Designing a nanobody against a Streptomyces STAS domain

The binder covers a largely helical surface of a STAS domain-containing protein from Streptomyces, where charged and polar side chains lie among leucines and a tryptophan. Every structure and outcome here comes from a prediction model, not a measurement, and real binding may differ.

The target sequence is: MRVSGDLDMHHADEVRSALLGAIAGAPPATEVIIDLTYSSFCDSSGLNALLTARQWAMESGHPLRLGAPSHQMLRLMEITDTVGLFAIGPVPQDREPEV

The starting nanobody is: QVQLQESGGGLVQAGGSLRLSCAASGRTSSILVMGWFRQAPGTEREFVAAIEVSRGSPYYADSVKGRFTISIDKAKNTVYLQMNSLKPEDTAVYYCAALVSISGLKQKMYWGQGTQVTVSS

Predicted starting complex, target first:
């Protein structure tokens, strides 16, 4: 799922809802990828939304990873000691599901 | 710190309906999401439905969409799963789950004991 715009207190509720919807719609046991390419800013509200999605996906049997988190997002995760909770990896291209 | 109690399971004929309830107690003000999972013998636990407590936004697995409806009574901290047009494939133990904010950025999933749903053909 692609996230556009800031992950802040003004958008965190909408982003959380969209992420939960994407996890619910994912085929069973498939990886869910949060594409952060077009999202540069995250505050604690945005991080909470990501953590909610992470925990729910894990319990739903979906591996989850963050794709292209910004430097600012990585810094927030470091100072809050949450970086180890996330898998971080590449954003798939259109042909990745074909493998 | 959160306890979940399911009820409403049972035996039903294919095409029938059941309504599951899950009452939460304890530190219920910290609940972010409540939902239902199910597990049939020899299978992995599978997501069924969830609802965000704050927004009331429901989510469904594709296999139950259009047949099941999740709802919440916030005053009672109780989530309901209305299951219509039941199929033998819906036979499983249904577990209530709640995702709870523990402190700061820490979250934990709490589980009920499960309630059996059996759909006979």

Residues are numbered sequentially along each chain, not by an antibody scheme. All substitutions are in the binder, and each design is made from and compared with the parent sequence, the best one so far.

1. In the binder's CDR3 loop, L99 rests on target T52, Q55 and W56, L105 lies against L47, N48, L51, T80 and T82, and Q107 hydrogen-bonds to T52. With L99F, L105I and Q107Y, would the binder hold on more firmly? No, far less firmly, the model predicts. No reliable pose emerges; two new aromatic rings may overcrowd the helix face.

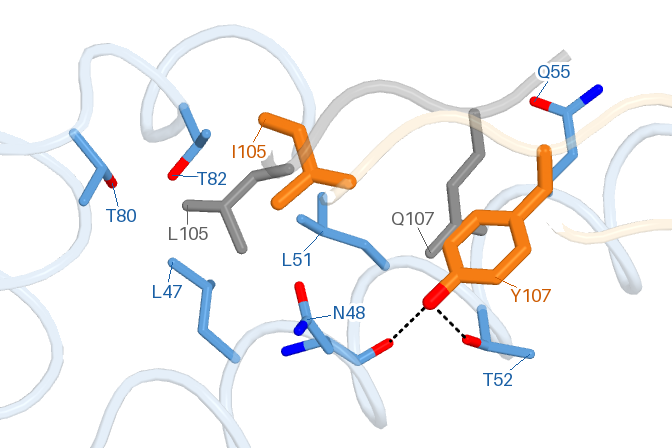
Q107Y and L105I near target L47, L51 and T52, with old side chains gray, new ones orange and target residues blue. These views use one predicted model apiece and draw its polar contacts as dashes; the text goes by what most predictions agree on, which may be fewer bonds.

2. In CDR2, E52 forms a salt bridge with target R16, and R55 touches D13 and hydrogen-bonds to S17. What would you expect from E52S and R55K, along with L105F at the target's L47 patch? Expect much weaker binding. K55 pairs with target E14 and F105 additionally reaches S44, but S52 only grazes S17. The lost salt bridge may outweigh those additions.

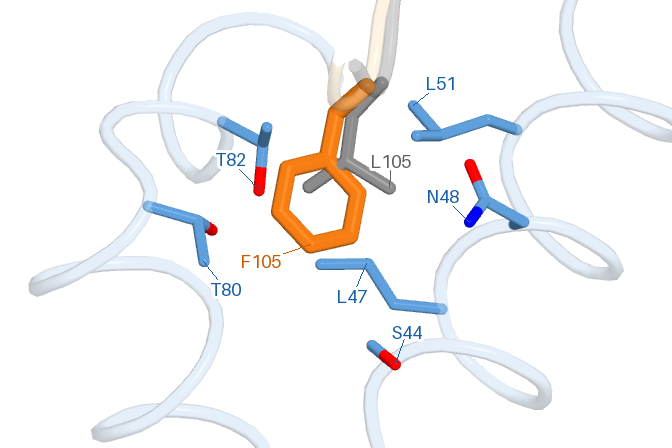
L105F among target S44, L47, L51 and T80.

3. CDR2's Y59 covers target S17, L20 and G21, while CDR3's M109 lies on W56 and E59. Do Y59P and M109Y improve binding? No, predicted binding is far worse, with no dependable pose. Proline may distort the binder's strand, or tyrosine may fit poorly beside target W56.

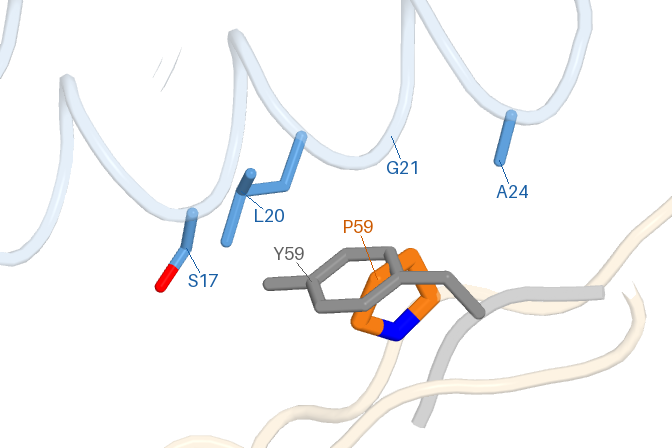
Y59P beside target S17, L20 and G21.

4. In CDR1, V33 sits against target W56 and G35 just brushes it. Suppose V33F and G35L, with L105F at the L47 patch, are said to impair recognition. True? True, and severely, in the prediction. The binder finds no convincing placement, perhaps because the added bulk fills the space that target W56 needs.

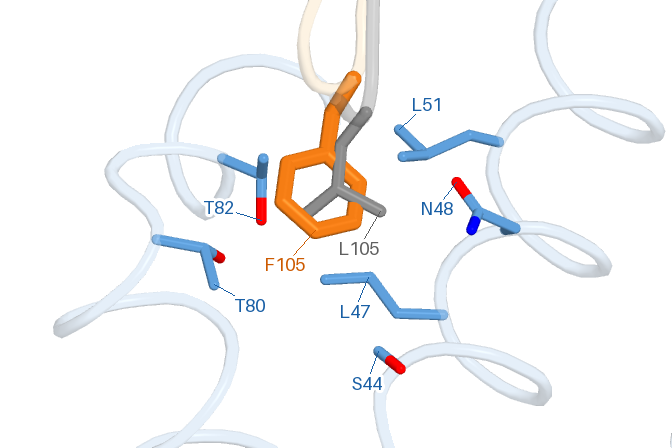
L105F with target L47, N48, L51 and T82.

5. Binder L32 in CDR1 and G104 in CDR3 graze target T52 and N48, respectively, while R55 engages D13 and S17. Would L32F, R55F and G104L give a firmer hold? No, the computed hold is much weaker. L104 makes a backbone hydrogen bond to N48, but F32 touches little and F55 loses the S17 bond. A hydrophobic ring plausibly suits the acidic surroundings of D13 poorly.

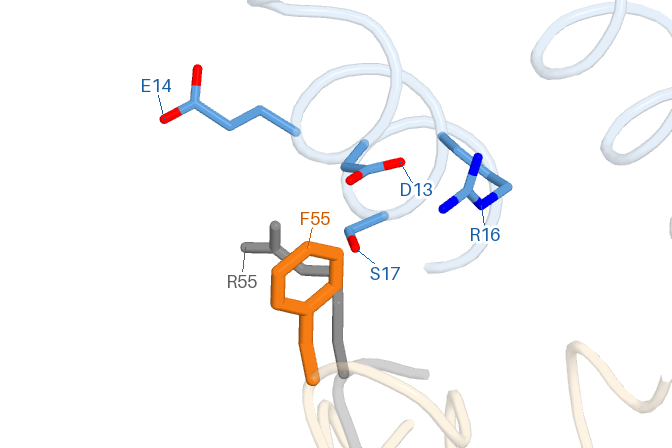
R55F near target D13, E14 and S17.

6. Binder Y59 hydrogen-bonds to the backbone of target S17, and Q107 to both the backbone and side chain of T52. What would you expect from Y59S and Q107S? Expect far weaker binding. S59 bonds to the backbone of A24 instead, S107 keeps a T52 bond but leaves L51, and binder E52 and R55 lose their bonds to S17. The serines seem too short to preserve the fit.

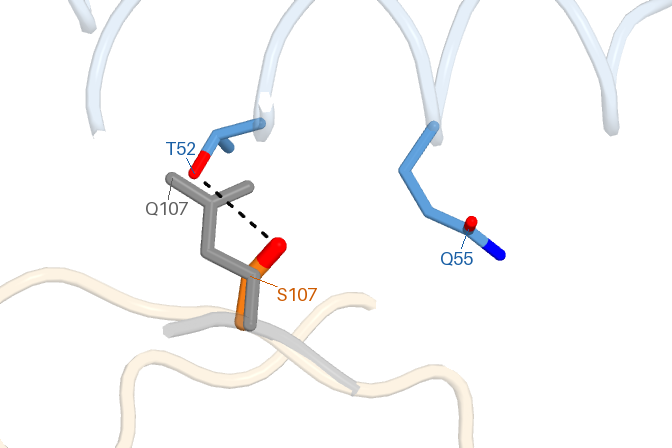
Q107S by target T52 and Q55, with the parent overlaid.

7. Binder G35 is close to target W56, and Q107 lies over L51 and T52. Do G35V and Q107E improve binding? No, the model finds it much worse and offers no trustworthy pose. Valine may crowd the tryptophan, and glutamate, unlike glutamine, cannot donate a side-chain hydrogen bond to a backbone carbonyl.

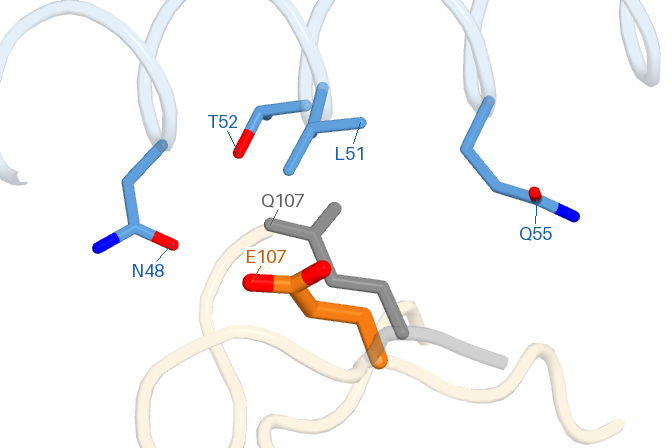
Q107E overlaid on the parent's pose, near target N48, L51 and T52.

8. Binder M34 in CDR1 and P58 in CDR2 have no steady target contact, whereas R55 meets D13 and S17. Is it true that M34V, R55K and P58T would impair recognition? Not true; predicted recognition stays steady. V34 skims W56, K55 skims D13, E14 and S17, and T58 stays clear. Lysine's apparent tolerance here points to E52S or L105F as the trouble in design 2.

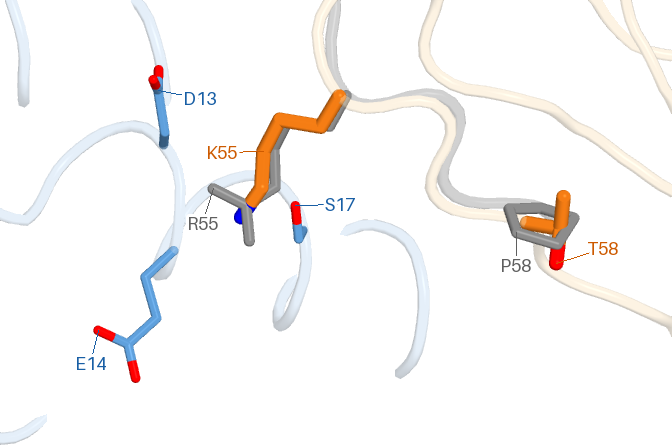
R55K and P58T, with target D13, E14 and S17.

9. CDR3's S101 makes no lasting contact with the target. With S101Q alone, would the binder hold on more firmly? Yes, more firmly, by the model's account. Q101 hydrogen-bonds to target N48, as does the backbone of binder G104. The longer amide probably bridges a gap that serine cannot. This design becomes the parent sequence.

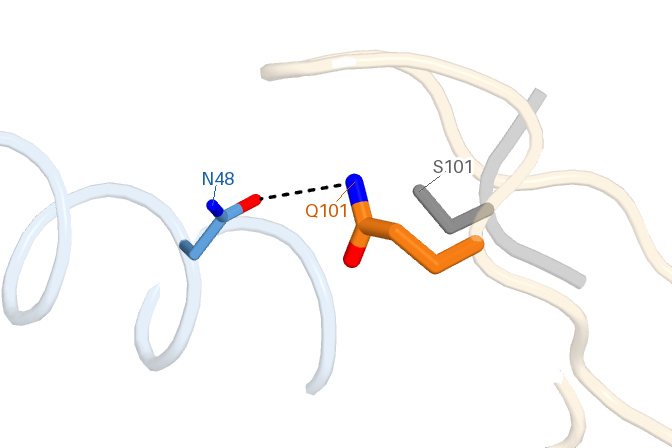
S101Q beside target N48.

10. Binder M34 still lacks a steady contact, and L105 now rests on target L47, L51 and T80. What would you expect from M34V and L105V? Expect stronger binding, probably. V34 brushes W56 and V105 contacts L47, T80 and T82, though binder F37 leaves target S60. Since M34V was part of a neutral design, a better fit of the compact V105 is plausible but unproven. Both substitutions carry forward.

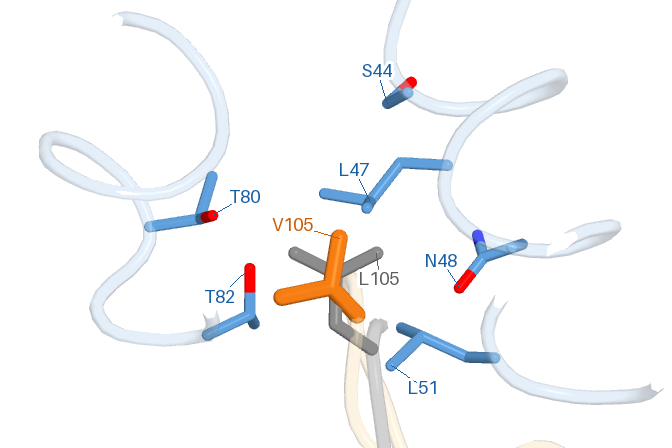
L105V among target L47, L51, T80 and T82.

11. CDR2's S54 hydrogen-bonds to target R16, and CDR3's A97 lightly touches W56. Do S54R and A97V improve binding? No, they make predicted binding worse. R54 forms a salt bridge with target D13 and V97 presses on W56, but the bridge between binder E52 and target R16 disappears. The new positive charge may disturb that pairing.

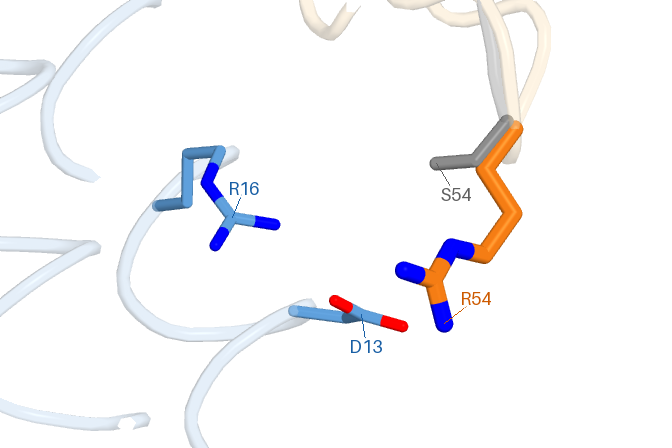
S54R near target D13 and R16.

12. Again binder S54 starts out bonded to target R16. Would it be true to say that S54E impairs recognition? Not true; computed recognition is about unchanged. E54 finds no steady partner despite the nearby arginine. Gains elsewhere, including a bond from binder R55 to the backbone of target D13, may offset the loss. The parent keeps serine.

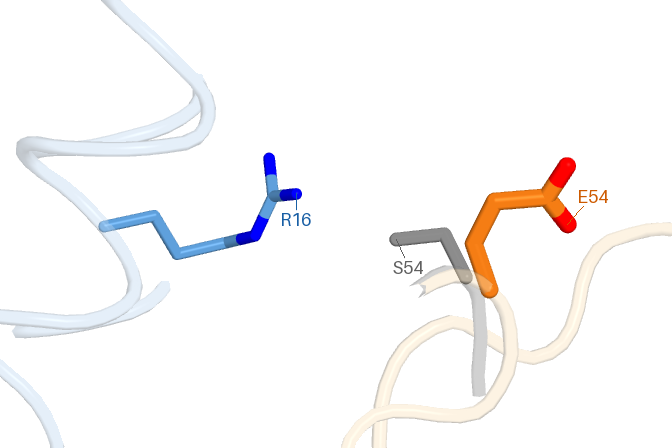
S54E near target R16.

13. Binder Y59 bonds to the backbone of target S17 and covers L20, G21 and A24. In CDR3, S103 has no steady contact and G104 bonds through its backbone to N48. Would Y59V, S103G and G104R give a firmer hold? Yes, the modelled hold is firmer. V59 keeps the packing without the hydrogen bond, G103 stays clear, and R104 retains the backbone bond. Elsewhere, binder V33 reaches L20, S54 switches from R16 to D13, and R55 loses its S17 bond. Valine may suit this small nonpolar patch, but the credit cannot be divided. All three enter the parent sequence.

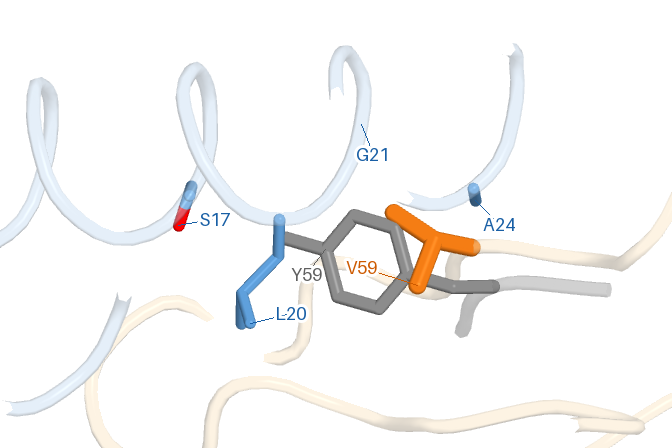
Y59V against target L20, G21 and A24.

14. Binder V33 now touches target L20 and W56, Q101 bonds to N48, and M109 lies on W56 and E59. What would you expect from V33H, Q101Y and M109Y? Expect much weaker binding. The binder relocates: H33 meets target S70 and H71, Y109 meets A68 and P69, and Y101 has no steady partner. The original site probably cannot accommodate these rings together.

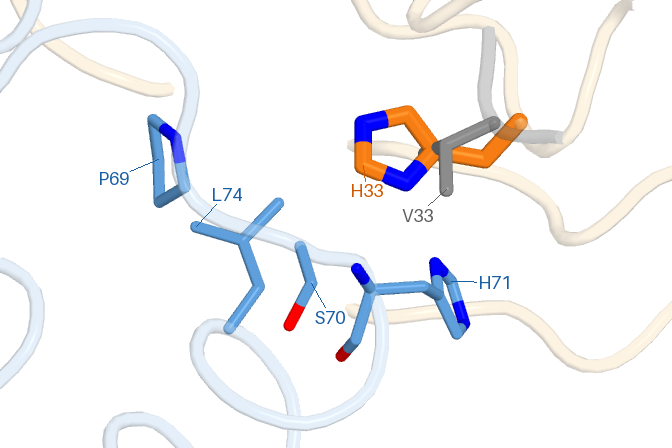
V33H near target P69, S70 and H71, with the parent overlaid.

15. Binder L32 only skims target R16 and T52. Does L32I improve binding? No, it is predicted to be roughly neutral. I32 settles against R16 and binder R55 regains its S17 bond, but V33 leaves L20, and S54 and S57 lose bonds to D13 and S17. The exchanges seem to cancel, and leucine stays.

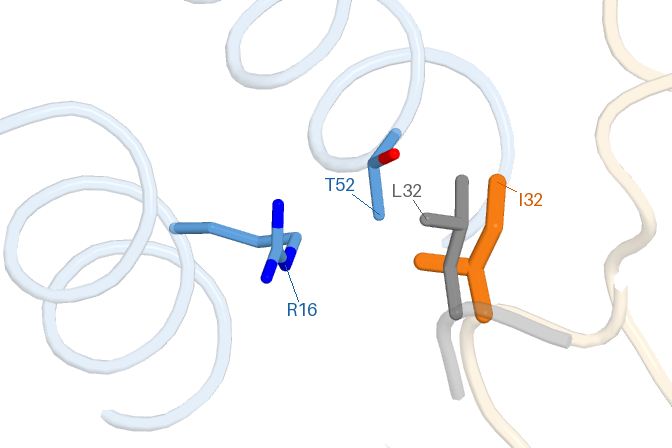
L32I near target R16 and T52.

16. Binder E52 pairs with target R16 and bonds to S17, though it also lies near the like-charged D13. L99 rests on T52, Q55 and W56. Is it true that E52R and L99M would impair recognition? True, and greatly, according to the model, which yields no credible pose. Arginine facing target R16 likely turns attraction into repulsion, although L99M may contribute.

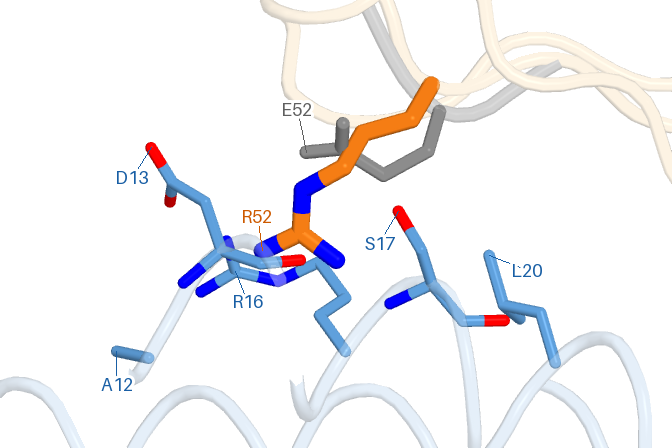
E52R overlaid on the parent's pose, near target D13, R16 and S17.

17. Binder G35 borders target W56, and V59 covers L20, G21 and A24. With G35Y and V59K, would the binder hold on more firmly? No, far less firmly in the prediction, and without a reliable pose. Tyrosine may block the tryptophan's space, while lysine would bring charge to a nonpolar patch.

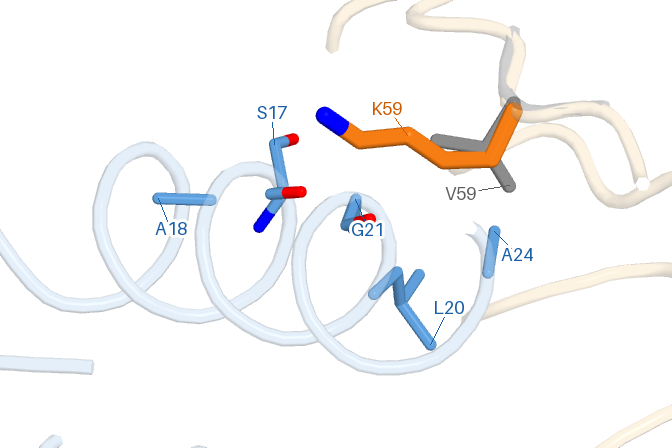
V59K overlaid on the parent's pose, near target L20, G21 and A24.

The best design is number 13, which carries M34V, Y59V, S101Q, S103G, G104R and L105V. It has a confidently modelled interface and is predicted to bind far better than the start.

Its sequence is: QVQLQESGGGLVQAGGSLRLSCAASGRTSSILVVGWFRQAPGTEREFVAAIEVSRGSPVYADSVKGRFTISIDKAKNTVYLQMNSLKPEDTAVYYCAALVQIGRVKQKMYWGQGTQVTVSS

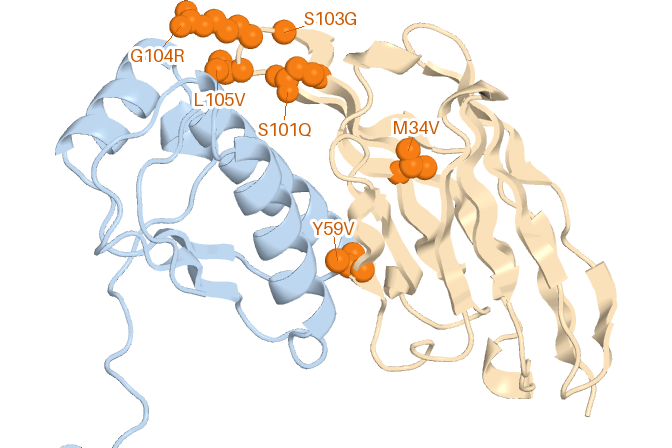
The final complex, with the target pale blue, the binder pale orange and side chains that differ from the start as orange spheres.

What does this target want from a binder? The predictions favor a nonpolar cradle for target W56, built from binder V33, F37, F47, A50, L99 and M109, with glycine at 35 leaving room. They favor polar partners for target N48 and T52: glutamines at 101 and 107, supported by the backbone at 104. Only S101Q shows a predicted gain in isolation. Compact valines at 59 and 105 suit the target's L20 and L47 patches. Glutamate at 52 complements target R16 and S17, and a basic residue at 55 sits beside D13 and E14.

The predictions argue against added bulk around target W56, against replacing binder E52 or Q107, and against phenylalanine at 105. Those warnings all come from combined substitutions, so no single change is proven responsible.